Stepwise edits to a minibinder against a chorismate mutase domain-containing protein

The target was a chorismate mutase domain-containing protein from Actinomycetota.

Target sequence: MTEAERQAKIQELRERVDEVDLELIRALSERAQIVQDLARIKFEAGVPIFDPKREEEILRRVVEQNPGPIYDSSMREIFELILHRIRDLEIQRGEFQR

Starting binder sequence: SVPELEALVEHLLANFRTKRREVRRERREVEASADRDEEELAVLARMDRRLTQYIADMERLRAAIRAGEVSEEEADRMRPVLLLFAQ

The predicted pose of the binder on its target:
Amino acid sequence: MTEAERQAKIQELRERVDEVDLELIRALSERAQIVQDLARIKFEAGVPIFDPKREEEILRRVVEQNPGPIYDSSMREIFELILHRIRDLEIQRGEFQR
Amino acid sequence: SVPELEALVEHLLANFRTKRREVRRERREVEASADRDEEELAVLARMDRRLTQYIADMERLRAAIRAGEVSEEEADRMRPVLLLFAQ
């Protein structure tokens, strides 16, 4: 394989990663919208919005359904960020997002 | 709006406090059990810590709202984020 051929294959794979990243972004946005709709229903009904046992079940299921090559512990940590960081208002840091 | 944000914060505080009481009750039951499950205790401890942090965060936000320190623009950015506590 020539240097040019190697660089072309690297670029092709990078483009495929970029395309998959767009799908990930779209899926996370859709997930957030569904969660907000659920929260609105619960809030209007006067029932609890947050359920820590449900969150633990989500994390357990994520590990169970993980096809690899990402390790189970790494996949769990990624979803913990999804569950916990997307609702971080950063108030304690003395900063408000503008 | 700020009133809408405050109502959601009050709702979440009540929710978190109720759940933390339930988690702490469950911890006591597992600790008293003859077949005490240390992994279950670790899970419940993590839930307690997370709920404690959420309560502290909501109390700080409520105080900021009551002090007039949260603008209408800020409230409109924060409220959708707090809705992400559902699953």

All structures and changes in binding described here were predicted by a computational model, and none was measured.

The first step, E74G in the binder's third helix, scored level with the starting design. Glu74 had only grazed target Phe96, and glycine made no lasting contact. The side chain apparently contributed little, and the starting sequence remained the working design.

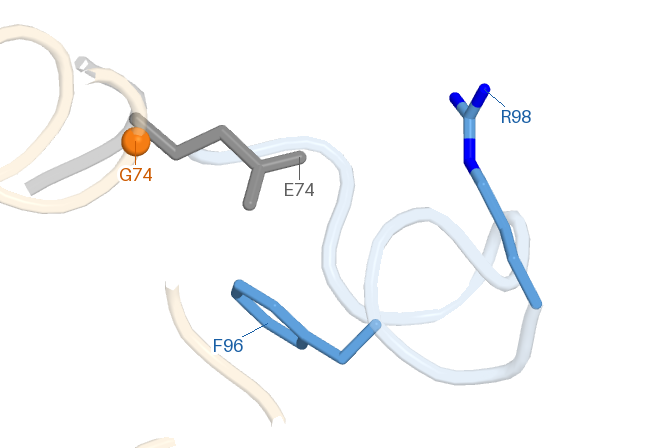
E74G near target Phe96 and Arg98, with the old side chain in gray, the new one in orange and target residues in blue. The close-ups each come from a single predicted structure, whose polar contacts are dashed; the text follows the consensus of the predictions, so the two can differ.

R77S, in the same helix, was expected to leave affinity about the same and was not kept. Binder Arg77 had rested against target Gln97, whereas the short serine just brushed Phe96. Contact with this end of the target seemed dispensable.

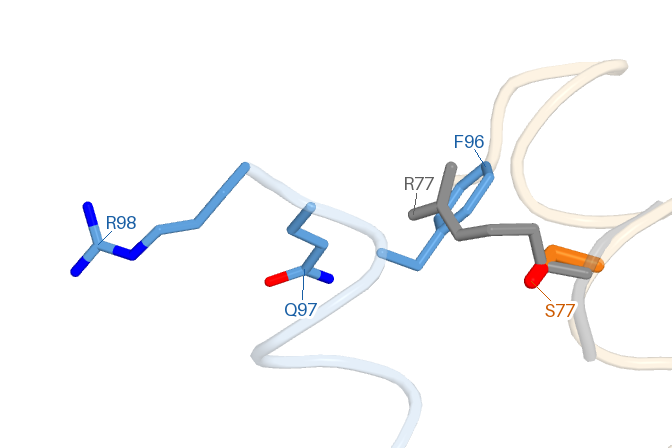
R77S with target Phe96, Gln97 and Arg98.

Next came V43E in the second helix, which scored about even with the working design and was set aside. Binder Val43 had touched target Glu56, but the glutamate found no stable partner. Binder Glu26 and Met47 also lost hold of target Lys53, while binder Arg46 no longer sat near the like-charged target Arg76. These losses and that relief may have offset each other.

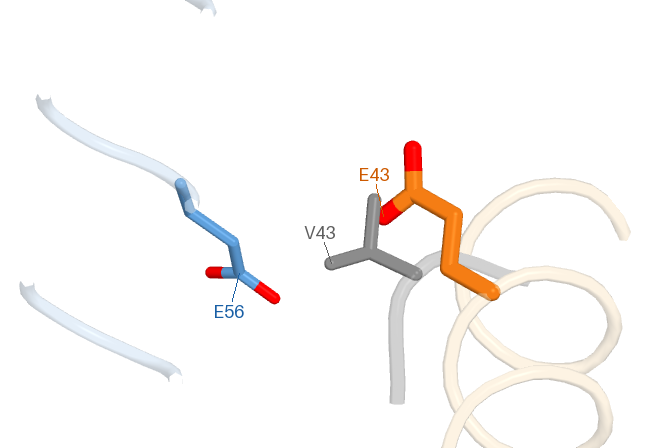
V43E with target Glu56.

For K19Y, in the first helix, no real change in stability was predicted, so lysine stayed. The tyrosine kept the contact with target Pro52 and added Phe50. However, binder Asn15 lost its packing against that same Phe50, and the binder's contacts from Glu26 and Val43 lapsed, suggesting an exchange of contacts with no net gain.

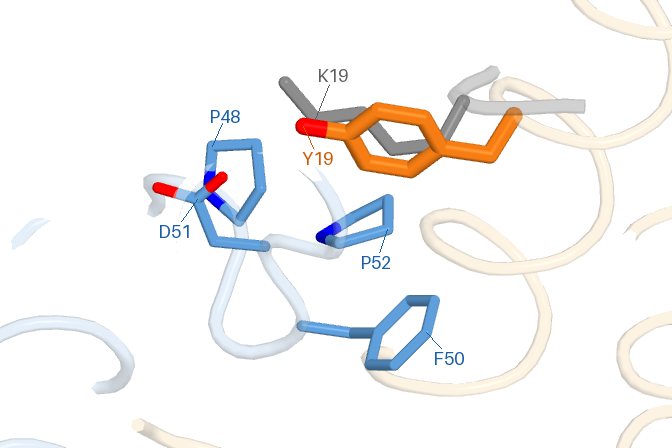
K19Y with target Pro48, Phe50, Asp51 and Pro52.

The second-helix edit R50H scored much like the working design and was not adopted. Binder Arg50 had both leaned on and hydrogen-bonded to target His84. Histidine preserved only the packing, so that hydrogen bond appeared to matter little.

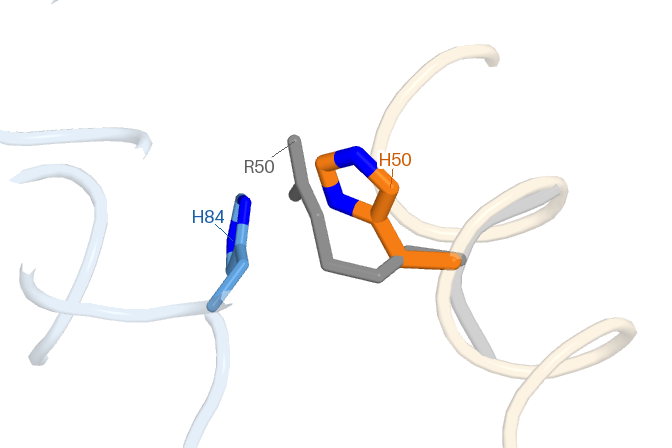
R50H with target His84.

V81T, in the third helix, was predicted to stabilize the complex and entered the working design. Threonine lay against target Arg87 and Leu89, just as valine had. Elsewhere, the backbone of binder Leu84 gained a hydrogen bond to target Arg87, and binder Lys19 reached target Asp51. Threonine keeps valine's branched shape but swaps a methyl for a hydroxyl, which may have suited this partly polar patch and let its neighbors settle.

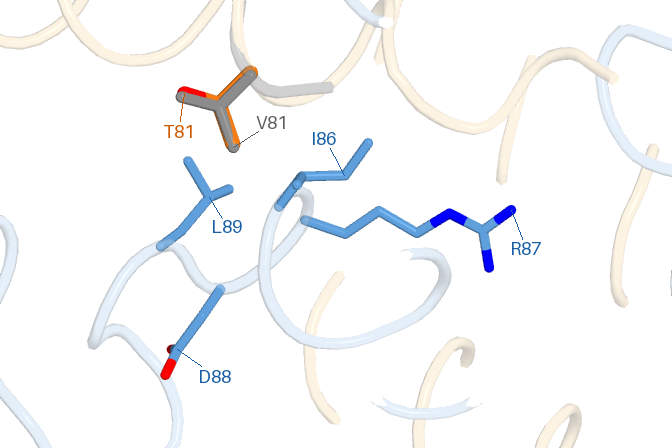
V81T with target Ile86, Arg87, Asp88 and Leu89.

H11L, in the first helix, was expected to reduce affinity sharply and was discarded. Binder His11 had nestled against target Phe43, Gly46 and Ile49 while hydrogen-bonding to the backbone of Val47. Leucine retained Phe43 and Ile49 but lost Gly46 and could not form the bond. The contacts gained with V81T also vanished, and new ones at the binder's tail did not compensate. This target loop probably needed a polar partner for its backbone as well as hydrophobic cover.

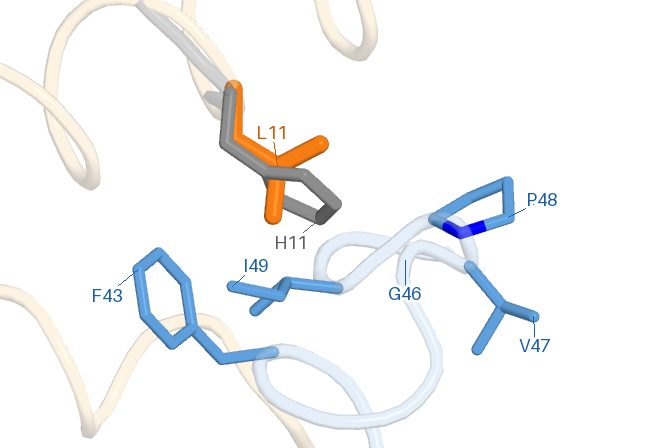
H11L with target Phe43, Gly46, Val47, Pro48 and Ile49.

A86M, in the binder's C-terminal tail, scored below the working design and was dropped. Ala86 had sat against target Val35, Leu38 and Ala39, and methionine extended to Lys42 and Ile49 as well. Since the extra contact brought no benefit, the larger side chain may have crowded a site that alanine already filled.

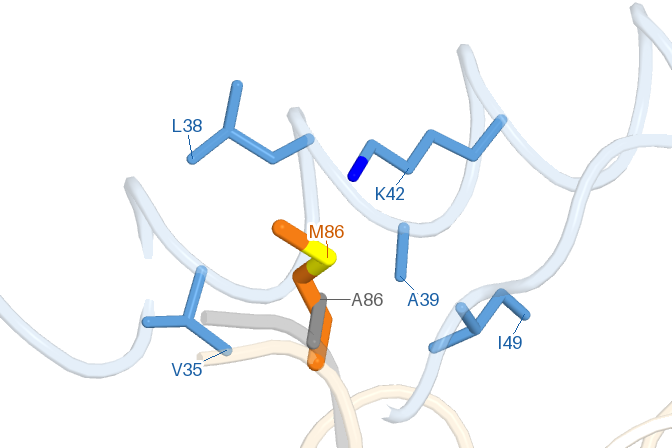
A86M with target Val35, Leu38, Ala39, Lys42 and Ile49.

With R46Y in the second helix, the model predicted a less stable complex, and arginine was retained. In the working design, binder Arg46 formed a salt bridge with target Glu56, although it also lay close to target Arg76. Tyrosine gave up both for a contact with target His84, and binder Lys19 slipped off target Asp51. The salt bridge was likely worth more than the nearby repulsion cost.

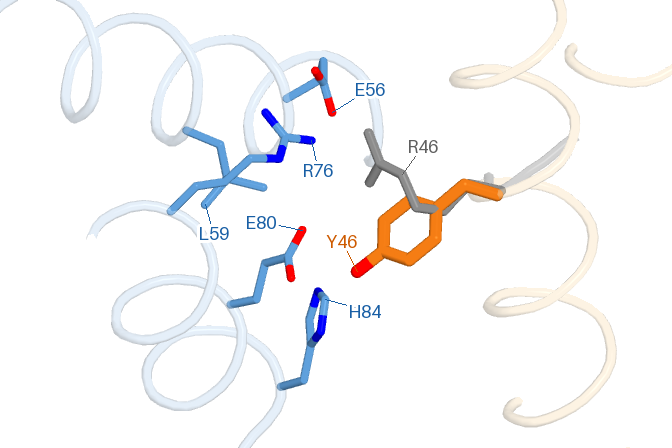
R46Y with target Glu56, Leu59, Arg76, Glu80 and His84.

P80D, in the third helix, was expected to enhance affinity and was carried forward alongside V81T. Proline and aspartate made the same hydrogen bond from their backbone to target Gln36, so the contacts did not explain the gain. A negative charge near target Arg40, or a backbone freed from the proline ring, might have helped, but no salt bridge appeared at this step.

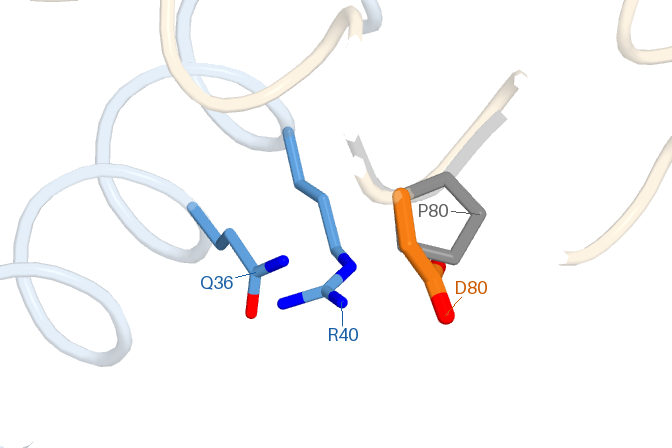
P80D with target Gln36 and Arg40.

E69N, in the loop between the binder's second and third helices, made no appreciable difference to predicted affinity and was left out. Glu69 had been in faint contact with target Arg93, and asparagine had no consistent partner. Binder Gln87 picked up a contact with target Glu55, to no evident effect.

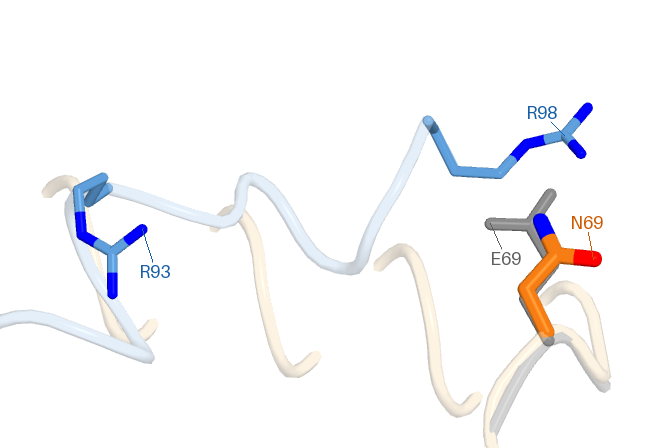
E69N with target Arg93 and Arg98.

The conservative L61I, in the second helix, scored on a par with the working design, which kept its leucine. Binder Leu61 had skimmed target Leu89. Isoleucine skimmed both Leu89 and Ile91, and binder Ala64 met target Phe96. Such glancing contacts seemed unable to distinguish two hydrophobic side chains of equal size.

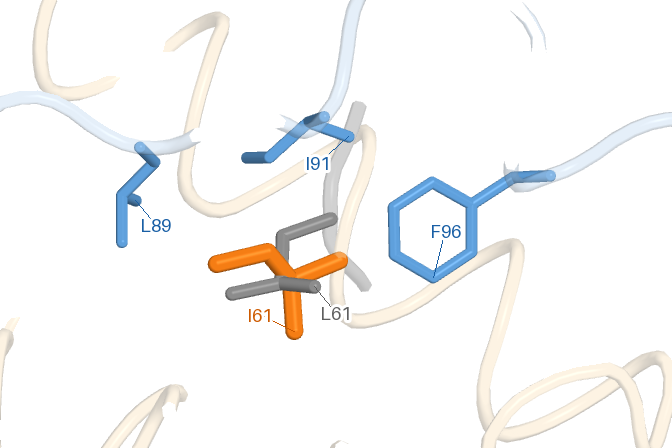
L61I with target Leu89, Ile91 and Phe96.

Q87N, at the binder's last residue, scored above the working design and became part of it. Like glutamine, asparagine touched target Phe50 and Arg54 and hydrogen-bonded to the backbone of Asp51. It gave up contact with target Ile58 and a backbone bond to Lys42, while its own backbone now bonded to target Arg54 and to the backbone of Ile49. Shortening the side chain by one carbon plausibly drew the tail closer to the target loop while preserving the amide's bond.

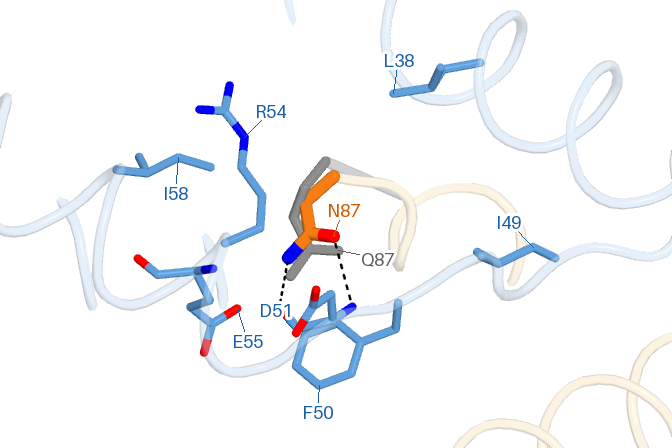
Q87N with target Leu38, Ile49, Phe50, Asp51, Arg54, Glu55 and Ile58.

The tail edit A86V was predicted to destabilize the complex strongly and was rejected. Like methionine, valine added target Lys42 and Ile49 to alanine's contacts. Binder Phe85 came away from target Phe50, and a new salt bridge between binder Asp80 and target Arg40 did not rescue the design. Even modest bulk, branched close to the backbone, appeared to disturb the tail.

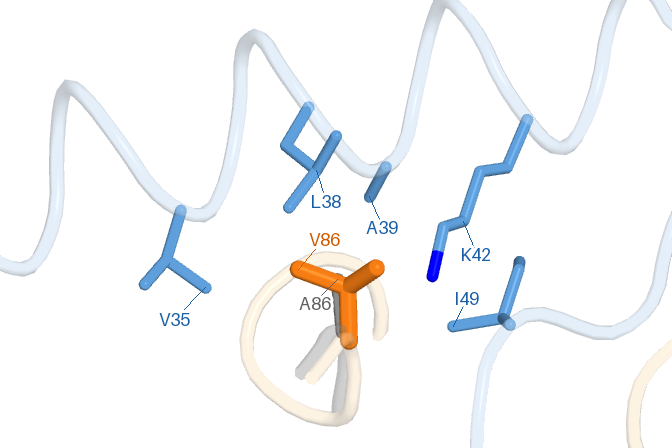
A86V with target Val35, Leu38, Ala39, Lys42 and Ile49.

A86K scored far below the working design and was also rejected. Lysine reached the same target residues as valine, but binder Asn87 lost its backbone bonds to target Ile49 and Arg54, and binder Lys19 lost a salt bridge with target Asp51. A positive charge among hydrophobic residues and beside target Lys42 may have hurt, though excess size was the simplest explanation for methionine, valine and lysine together.

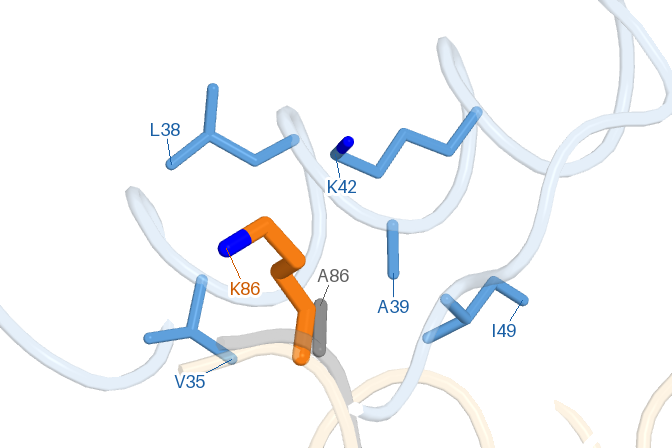
A86K with target Val35, Leu38, Ala39, Lys42 and Ile49.

Lower affinity was expected for L84I, in the third helix, so leucine remained. Binder Leu84 had fitted against target Ala32, Gln36 and Ile86, with its backbone bonded to target Arg87. Isoleucine touched only Val35 and Gln36 and lacked that bond. Binder Thr81 also parted from target Arg87, and binder Lys19 lost its salt bridge. Branching nearer the backbone probably kept the side chain from seating as leucine did.

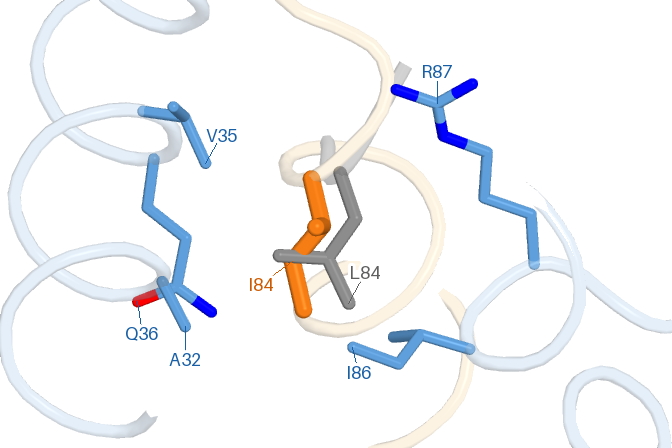
L84I with target Ala32, Val35, Gln36, Ile86 and Arg87.

N15E, in the first helix, was predicted to destabilize the complex severely and was not kept. Binder Asn15 had lain against target Pro48 and Phe50 and hydrogen-bonded to the backbone of Ile49 and Phe50. Glutamate still bonded to both, but its packing shifted from Phe50 to Ile49. Binder Lys19 lost target Asp51, and binder Arg79 came close to the like-charged target Arg40. A longer, charged side chain that cannot donate hydrogen bonds was probably a poor match for this stretch of backbone.

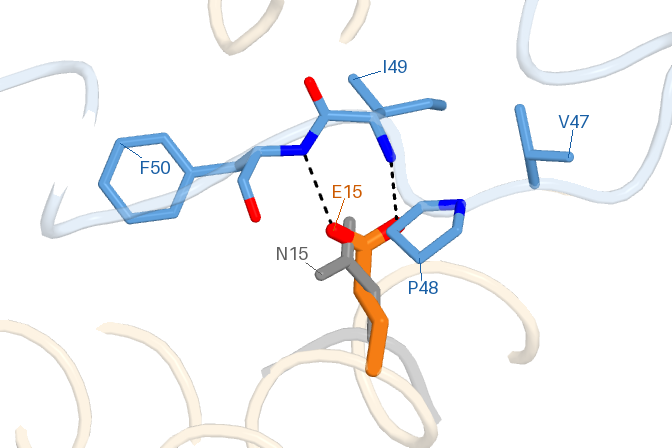
N15E with target Val47, Pro48, Ile49 and Phe50.

The best design overall combined P80D, V81T and Q87N. It scored far above the starting design, and its interface was predicted with confidence.

Final binder sequence: SVPELEALVEHLLANFRTKRREVRRERREVEASADRDEEELAVLARMDRRLTQYIADMERLRAAIRAGEVSEEEADRMRDTLLLFAN

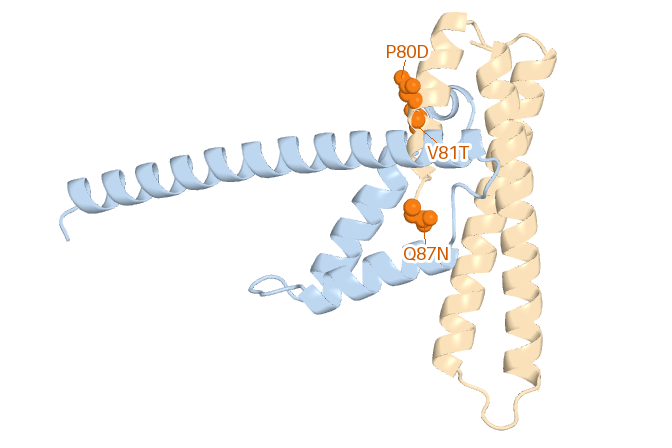
The final complex, with the target in pale blue, the binder in pale orange and the side chains that differ from the start as orange spheres.

For this target, the predictions favored a binder that satisfied the backbone of the loop from Val47 to Asp51 with neutral polar side chains: histidine at binder position 11 and asparagine at 15 and 87. Around these, binder Leu8, Leu12, Phe16, Leu51, Tyr54 and Phe85 covered target Phe43, Ile49 and Phe50, although none of those binder positions was varied. The target helix from Ala32 to Ala39 was best matched by leucine at binder position 84 and a small alanine at 86. Aspartate at 80 and threonine at 81 were preferred nearby, as was arginine at 46, opposite target Glu56.

The predictions argued against enlarging binder position 86, moving the branch point at 84, placing a purely hydrophobic residue at 11 or glutamate at 15, and trading the salt bridge at 46 for an aromatic contact. The edits tried at binder positions 19, 43, 50, 61, 69, 74 and 77 made little difference. Close fit and well-placed backbone hydrogen bonds appeared to count for more than simply touching more of the target.